# Designing a minibinder against an archaeal PqqD family protein

Target, a PqqD family protein from Archaea: MELEKLYKKGNVARAEDGSLLLVNDDKVAYSVNEVVIMIWDVCNGISFKELVNVIASSSGEDTAQLKPALEGLINEMVEAKLIEIR

Starting binder: DIEEIRAEHYRAGRGGIYPNTEAARKLRDYILYWLARQYKDAEDRDEKERLLIKLFRAANGNYSREELLRILSRVLGEEDARRFVDEYFASQ

The two are predicted to dock like this:
């Protein structure tokens, strides 16, 4: 995963009740929050290593916990067909 | 802005996509740092305004005044962070 490229798939939408959704190309929608959408939106042909660096570069903090949290989230979005690995 | 989609045009996936509670807090903190940096570095007025709105949404009532001030002061400096925090809580 570290060097493979991540490509966002689908679209962001808002449900009638105001909740946020990411909708994949099969029209399956997953409830999400703003943080998840922002991470998904950054995936535009960058690697997982690059994603960690983009997010971490602004904090100046130890990023040891960032990488596992991001990996879990990316794997969920790949399973949901909201991110494609190429 | 995010457009509404009617329920007849999609099928619900199984559950939502969210990090666990501890991971969610860490990721939210990192996103706040990242957005604050972009806000600080942006030169275009319209871009700065869009980034400010994203910052408000990313915080989304999940932070105390003290927590948000601590995070934003590291990037914006104390004066600008206080202005942001005052404005944010006035909008809640």
């Amino acid at each position: 995963m570290e060097l493979e490229k991540l490509y966002k798939k689908g679209n962001v939408a808002r449900a009638e009740d105001g909740s946020l959704l990411l909708v994949n190309d099969d029209k399956v929608a997953y409830s999400v929050n703003e943080v998840v959408i922002m991470i998904w939106d950054v995936c535009n042909g960058i690697s997982f290593k690059e994603l960690v660096n983009v997010i971490a570069s602004s904090s100046g903090e130890d990023t040891a916990q960032l990488k596992p949290a991001l990996e879990g989230l990316i794997n969920e979005m790949v399973e949901a067909k909201l991110i494609e690995i190429r | 802005d995010i457009e509404e989609i009617r329920a007849e045009h999609y099928r619900a996936g199984r559950g939502g996509i969210y990090p666990n509670t501890e991971a969610a807090r860490k990721l939210r903190d990192y996103i706040l740092y990242w957005l604050a940096r972009q806000y600080k570095d942006a030169e275009d007025r319209d871009e700065k305004e869009r980034l400010l709105i994203k910052l408000f949404r990313a915080a989304n009532g999940n932070y105390s005044r003290e927590e948000l001030l601590r995070i934003l002061s590291r990037v914006l400096g104390e004066e600008d962070a206080r202005r942001f925090v005052d404005e944010y809580f006035a909008s809640q």

All structures and binding effects described here are computed predictions, and none is an experimental finding.

## The binder's N-terminal loop and first helix

Does changing E to N at position 4 improve the binder's predicted affinity for the target?

Prediction: No, affinity is steady. In the starting design, our incumbent, loop residue E4 lies against the target's E16, pairing two negative charges. N4 removes that pairing and only grazes the target's R14. Any relief from repulsion appears too small to matter, and the incumbent stays.

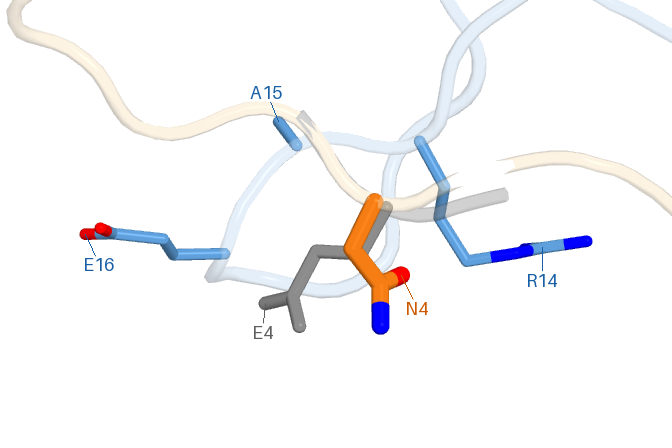
E to N at position 4 near target R14, A15 and E16, with the old side chain gray, the new one orange and target residues blue. The close-ups each come from a single predicted structure, whose polar contacts are dashed; a bond that most other predictions lack is treated as absent in the text.

Which direction does predicted affinity move with E to D at position 3?

Prediction: Nowhere; it stays put. Both residues make a backbone-to-backbone hydrogen bond with the target's R14, in a strand. Such a bond need not depend on side-chain length, which probably explains the tie. The mutation is not kept.

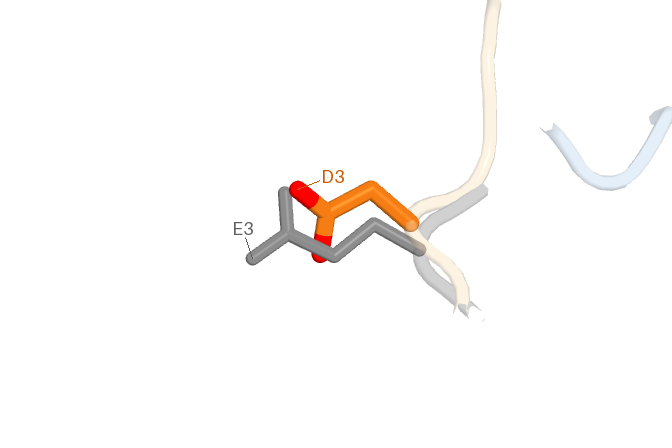
E to D at position 3, with no target residue close enough to be drawn.

Is predicted binding lost with L to Q at position 27?

Prediction: Yes, binding declines sharply. L27, in the binder's first helix, rests against the target's I39 and L70. The mutant has no reliable modelled pose and is dropped. A likely cause is that glutamine brings a polar amide into a hydrophobic patch with little to satisfy its hydrogen bonds.

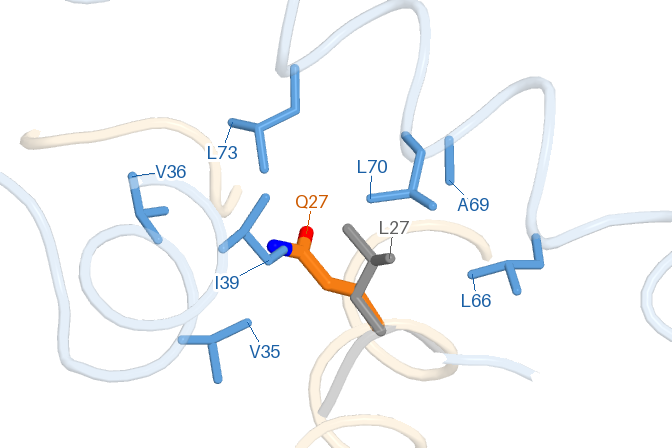
L to Q at position 27, laid onto the earlier design's pose, near target V35, I39, L70 and L73.

In what direction, if any, would Y to F at position 10 move predicted binding?

Prediction: Downward. The binder's Y10 lies across the target's strand residues L21 and A29, whereas F10 shifts to V23 and K27. The binder's I2 also loses the target's A13, and its R57 approaches the like-charged target R14. The hydroxyl may help position the loop, although it has no evident hydrogen bond to the target. Tyrosine stays.

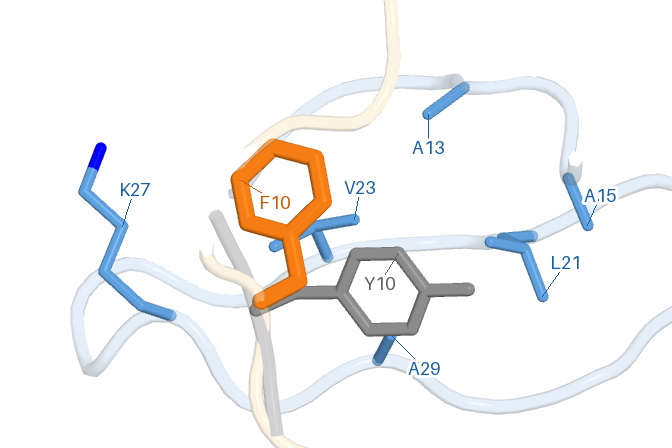
Y to F at position 10 among target L21, V23, K27 and A29.

What is the net effect on predicted binding when the incumbent takes P to W at position 19?

Prediction: A large net loss. P19, in the loop leading toward the binder's first helix, only brushes the target's V36 and L73. The mutant cannot be placed with confidence and is set aside. Tryptophan may be too bulky here, or the loop may need proline's restricted backbone.

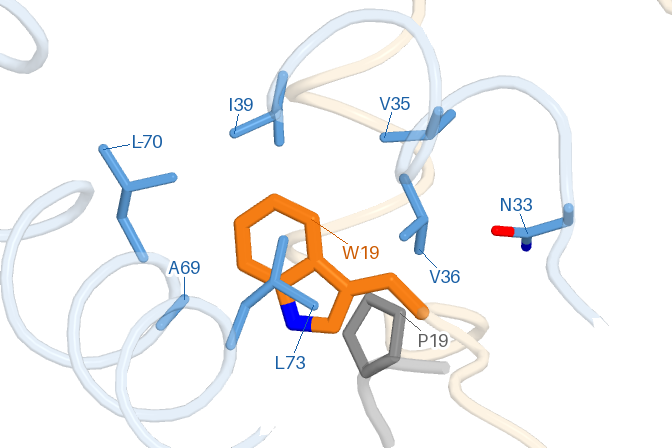
P to W at position 19 near target V36, I39, L70 and L73.

How would I to A at position 17, Y to R at position 18, K to R at position 26 and I to Q at position 31 together change predicted engagement with the target?

Prediction: They weaken it greatly. In the incumbent's loop, I17 contacts the target's Y30, E76 and M77, while Y18 covers target S31, V32 and N33. In the first helix, K26 grazes target Q65 and I31 meets target M38. The mutant has no dependable pose. Lost hydrophobic packing is plausible, but no single mutation can be blamed.

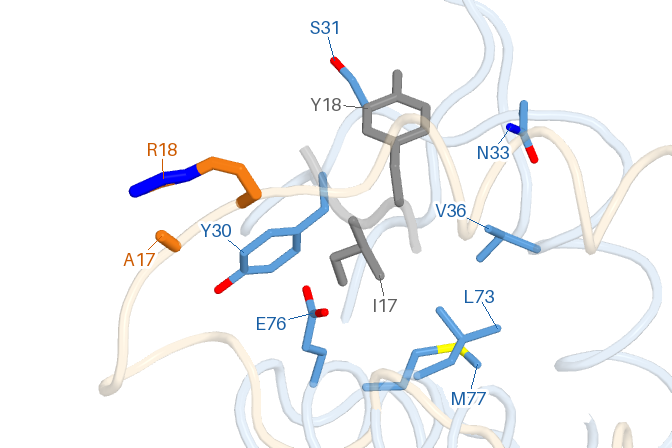
I to A at position 17 and Y to R at position 18, laid onto the earlier design's pose, near target Y30, S31, N33 and M77.

## The loop along the target's strands

Does R to H at position 6 improve predicted affinity?

Prediction: No, affinity holds level. The binder's R6 forms a salt bridge with the target's E16, and H6 replaces it with a hydrogen bond and packing against the same residue. A full positive charge therefore seems dispensable. The starting design remains the incumbent.

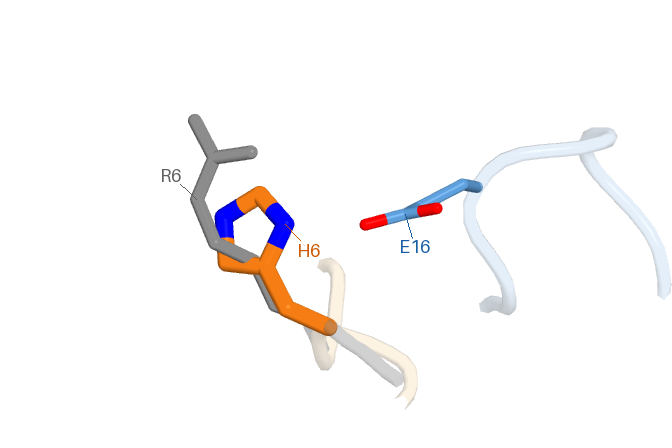
R to H at position 6 beside target E16.

Which way does predicted affinity move with E to I at position 4?

Prediction: It stays where it is. I4 keeps contact with the target's E16 without the charge repulsion, and the binder's R6 now lies against E16 too. As with asparagine, removing the charge is not enough to displace the incumbent.

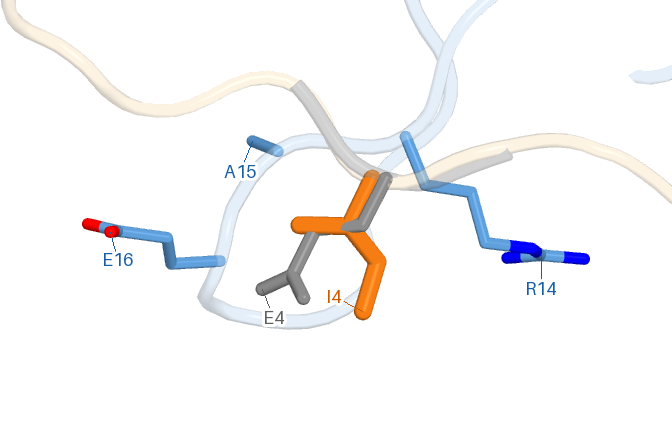
E to I at position 4 near target R14, A15 and E16.

Is predicted binding lost with E to M at position 4?

Prediction: No, it is preserved. M4 also rests on the target's E16. Acidic, polar, branched and flexible side chains all perform alike here, suggesting that this position asks little of its side chain. The incumbent is unchanged.

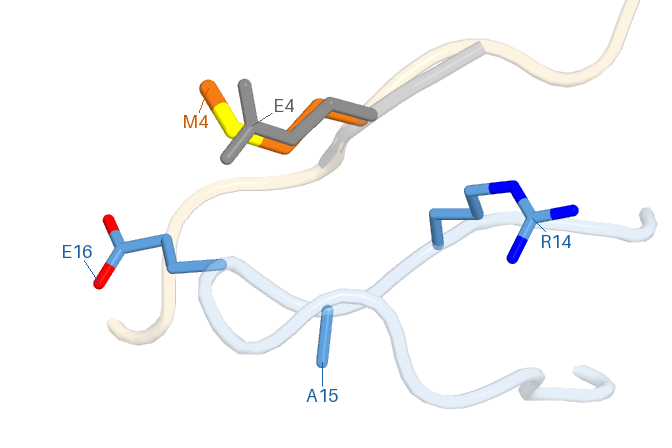
M in place of E at position 4, beside target R14, A15 and E16.

In what direction, if any, would G to S at position 13 move predicted binding?

Prediction: In neither direction. S13 retains glycine's backbone hydrogen bond with the target's A29 and adds contact with target Y30. The binder's R11 also gains a hydrogen bond to the backbone of target D26. A small side chain evidently fits, but the extra contacts bring no clear benefit, so glycine stays.

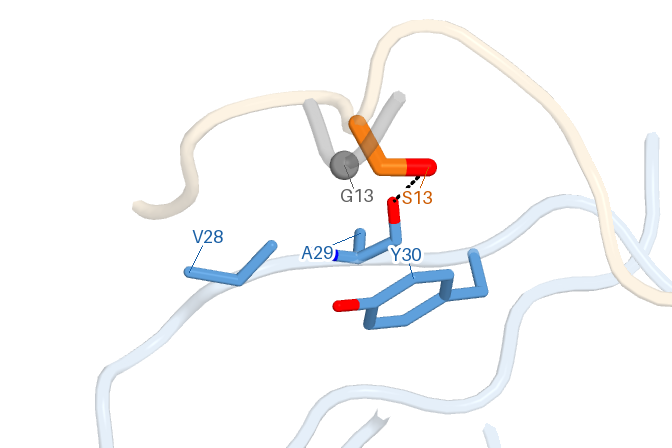
G to S at position 13 alongside target V28, A29 and Y30.

What is the net effect on predicted binding of E to W at position 3?

Prediction: No net effect. W3 makes the same backbone hydrogen bond to the target's R14, and its large ring finds no partner on the target. Together with the aspartate mutant, this suggests that position 3 contributes through its main chain. The incumbent stands.

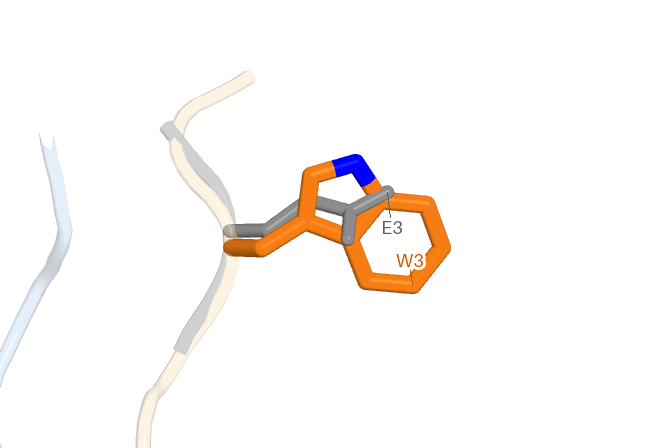
E to W at position 3, with no target residue near enough to be shown.

## The loop and helices facing the target's helical surface

How would G to N at position 13, Y to V at position 18, K to E at position 26 and L to V at position 35 change predicted engagement?

Prediction: They weaken it severely. The incumbent's Y18 hydrogen-bonds to the backbone of target V32, and its L35, in the first helix, contacts target M38. Valine lacks the hydroxyl of the former and the reach of the latter. The mutant also enlarges position 13 and reverses a charge near target Q65. With no trustworthy pose, these causes cannot be separated, and the mutant is discarded.

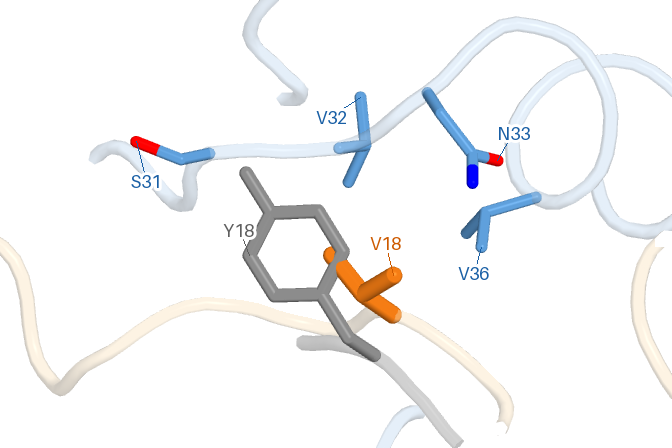
Y to V at position 18 near target S31, V32, N33 and V36.

Do E to R at position 4, G to L at position 13, Y to F at position 33 and L to I at position 35 improve predicted affinity?

Prediction: No, affinity drops steeply. The incumbent's Y33, in the first helix, lies on target S58, S59 and E61, with a hydrogen bond to E61 that phenylalanine's ring cannot make. Leucine may crowd the backbone pairing at position 13, where serine fits, and isoleucine may sit differently against target M38. These are conjectures, since the mutant has no credible pose. None of the mutations is kept.

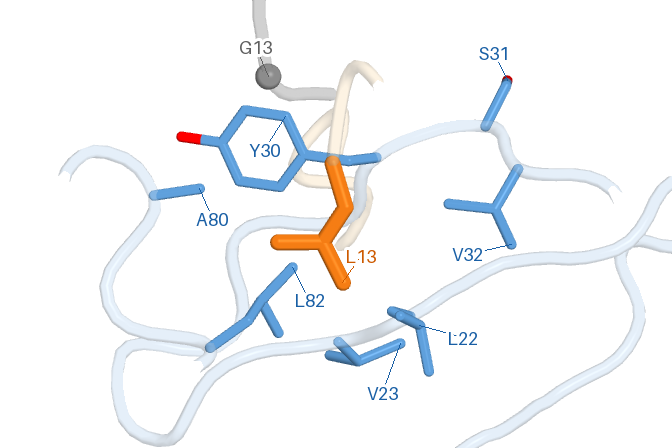
G to L at position 13, laid onto the earlier design's pose, near target Y30, S31, A80 and L82.

Which direction does predicted affinity move with Y to K at position 18, I to F at position 31, Y to F at position 33 and R to E at position 74?

Prediction: Downward. The incumbent's R74, in the third helix, forms a salt bridge with target E61 and a hydrogen bond to the backbone of target S59. Glutamate could turn that attraction into repulsion. The mutant also loses the ring at 18 and the hydroxyl at 33, and adds bulk beside target M38. Its pose is uncertain, the cause is unresolved, and the incumbent stays.

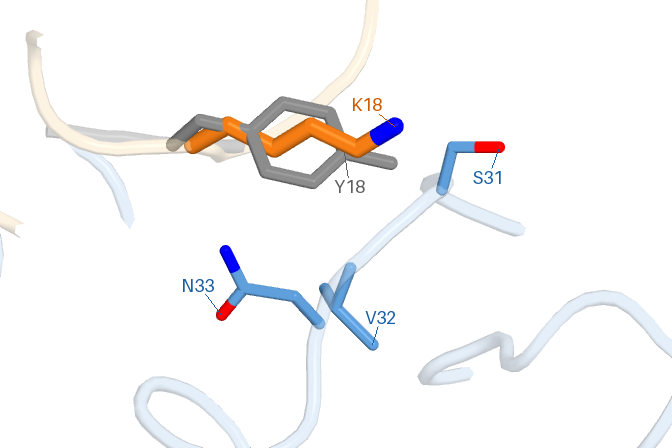
Y to K at position 18 beside target S31, V32 and N33.

Is predicted binding lost with E to K at position 4, Y to M at position 18, W to R at position 34 and R to Y at position 74?

Prediction: Yes, it declines heavily. The incumbent's W34, in the first helix, lies against the target's V42 and V54, a nonpolar surface probably ill suited to arginine. The ring at 18 and the salt-bridging charge at 74 disappear as well. No convincing pose emerges to distinguish these effects, and the mutant is dropped.

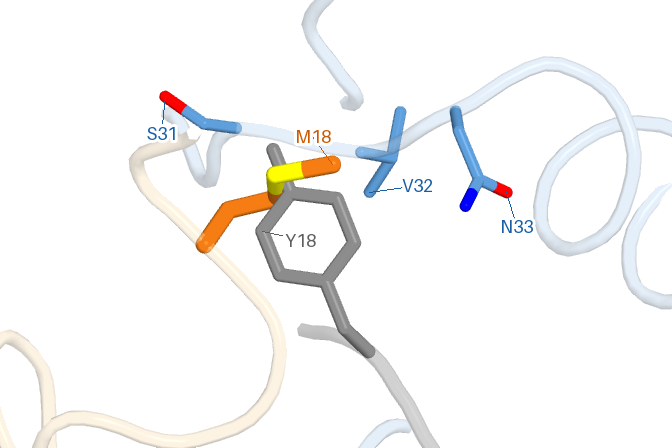
Y to M at position 18, laid onto the earlier design's pose, beside target S31, V32 and N33.

In what direction, if any, would E to T at position 4, Y to A at position 30, I to V at position 31 and W to Y at position 34 move predicted binding?

Prediction: Upward. The binder's Y30 lies against target I55, S59 and L66 and hydrogen-bonds to the D62 backbone, whereas A30 only skims the first three. The binder's Y34 keeps target V42 and V54 and adds S58, V31 retains target M38, and T4 rests on target E16. The binder's P19 also settles against target L73. Smaller side chains may let the first helix seat better, though no mutation can take individual credit. This mutant becomes the incumbent.

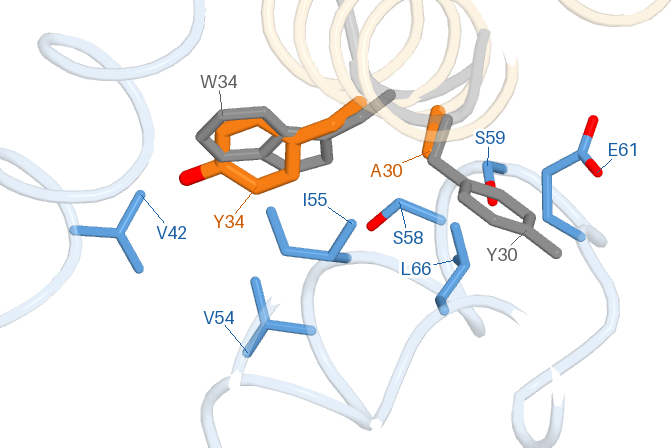
Y to A at position 30 and W to Y at position 34 near target V42, V54, I55, S58 and L66.

## The binder's second helix

What is the net effect on predicted binding when the incumbent takes K to R at position 54?

Prediction: A net gain. The binder's K54 contacts target M38 and forms a salt bridge with target D41. R54 keeps both and adds a salt bridge to target E34, probably because its broad guanidinium group can span the two acids. The binder's R57 also pairs with target E34, and its Y34 gains target M38. This mutant is the new incumbent.

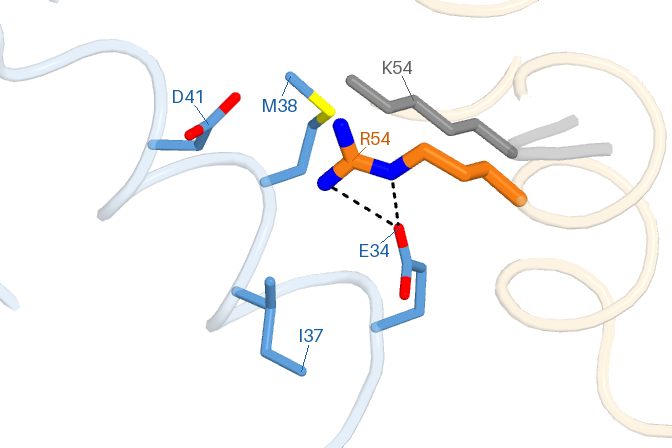
K to R at position 54 near target E34, I37, M38 and D41.

How would A to V at position 58 change predicted engagement with the target?

Prediction: It strengthens engagement. The incumbent's A58 rests on target E34, while V58 only lightly touches target E34 and V35. The binder also loses R57's salt bridge to target E34 and R74's hydrogen bond to target S59. The contacts do not explain the gain, but the mutation is carried forward.

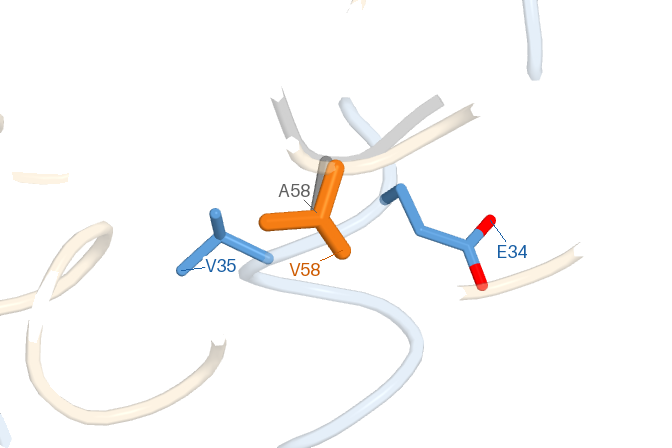
A to V at position 58 beside target E34 and V35.

## What the target wants from a binder

The best design combines T4, A30, V31, Y34, R54 and V58. It is predicted to bind far better than the start, with a confidently modelled interface.

Final binder: DIETIRAEHYRAGRGGIYPNTEAARKLRDAVLYYLARQYKDAEDRDEKERLLIRLFRVANGNYSREELLRILSRVLGEEDARRFVDEYFASQ

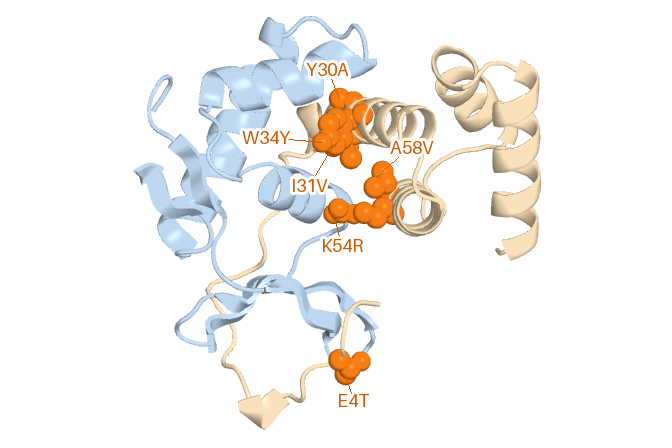
The final complex, with the target pale blue, the binder pale orange and side chains that differ from the start as orange spheres.

Along the target's strands, the predictions favor an extended loop with backbone hydrogen bonds from binder positions 3 and 5 to target R14, 11 to K27 and A29, 13 to A29, and 17 to S31. The side chains tried singly at 3, 4 and 6 make little difference. Tyrosine is preferred to phenylalanine at 10, and glycine or serine suits 13. The binder's I17 and Y18 are prudent to keep, since every mutant replacing either fares worse, although always with other mutations present.

On the target's helices, the predictions favor nonpolar packing: binder L27 against target V35, I39 and L70, binder V31 and L35 against target M38, and binder Y34 against target M38, V42 and V54. The binder's Y33 covers target S58 and S59, while alanine suffices at 30 in this combination. In the second helix, arginine is favored at 54, where it keeps its salt bridge to target D41, and valine at 58, for reasons that remain unclear.

The clearest things to avoid, according to the predictions, are a polar residue such as glutamine at 27 and a bulky replacement such as tryptophan for P19. A charge at 34 and larger side chains at 13 are also suspect, though that evidence comes only from combined mutations.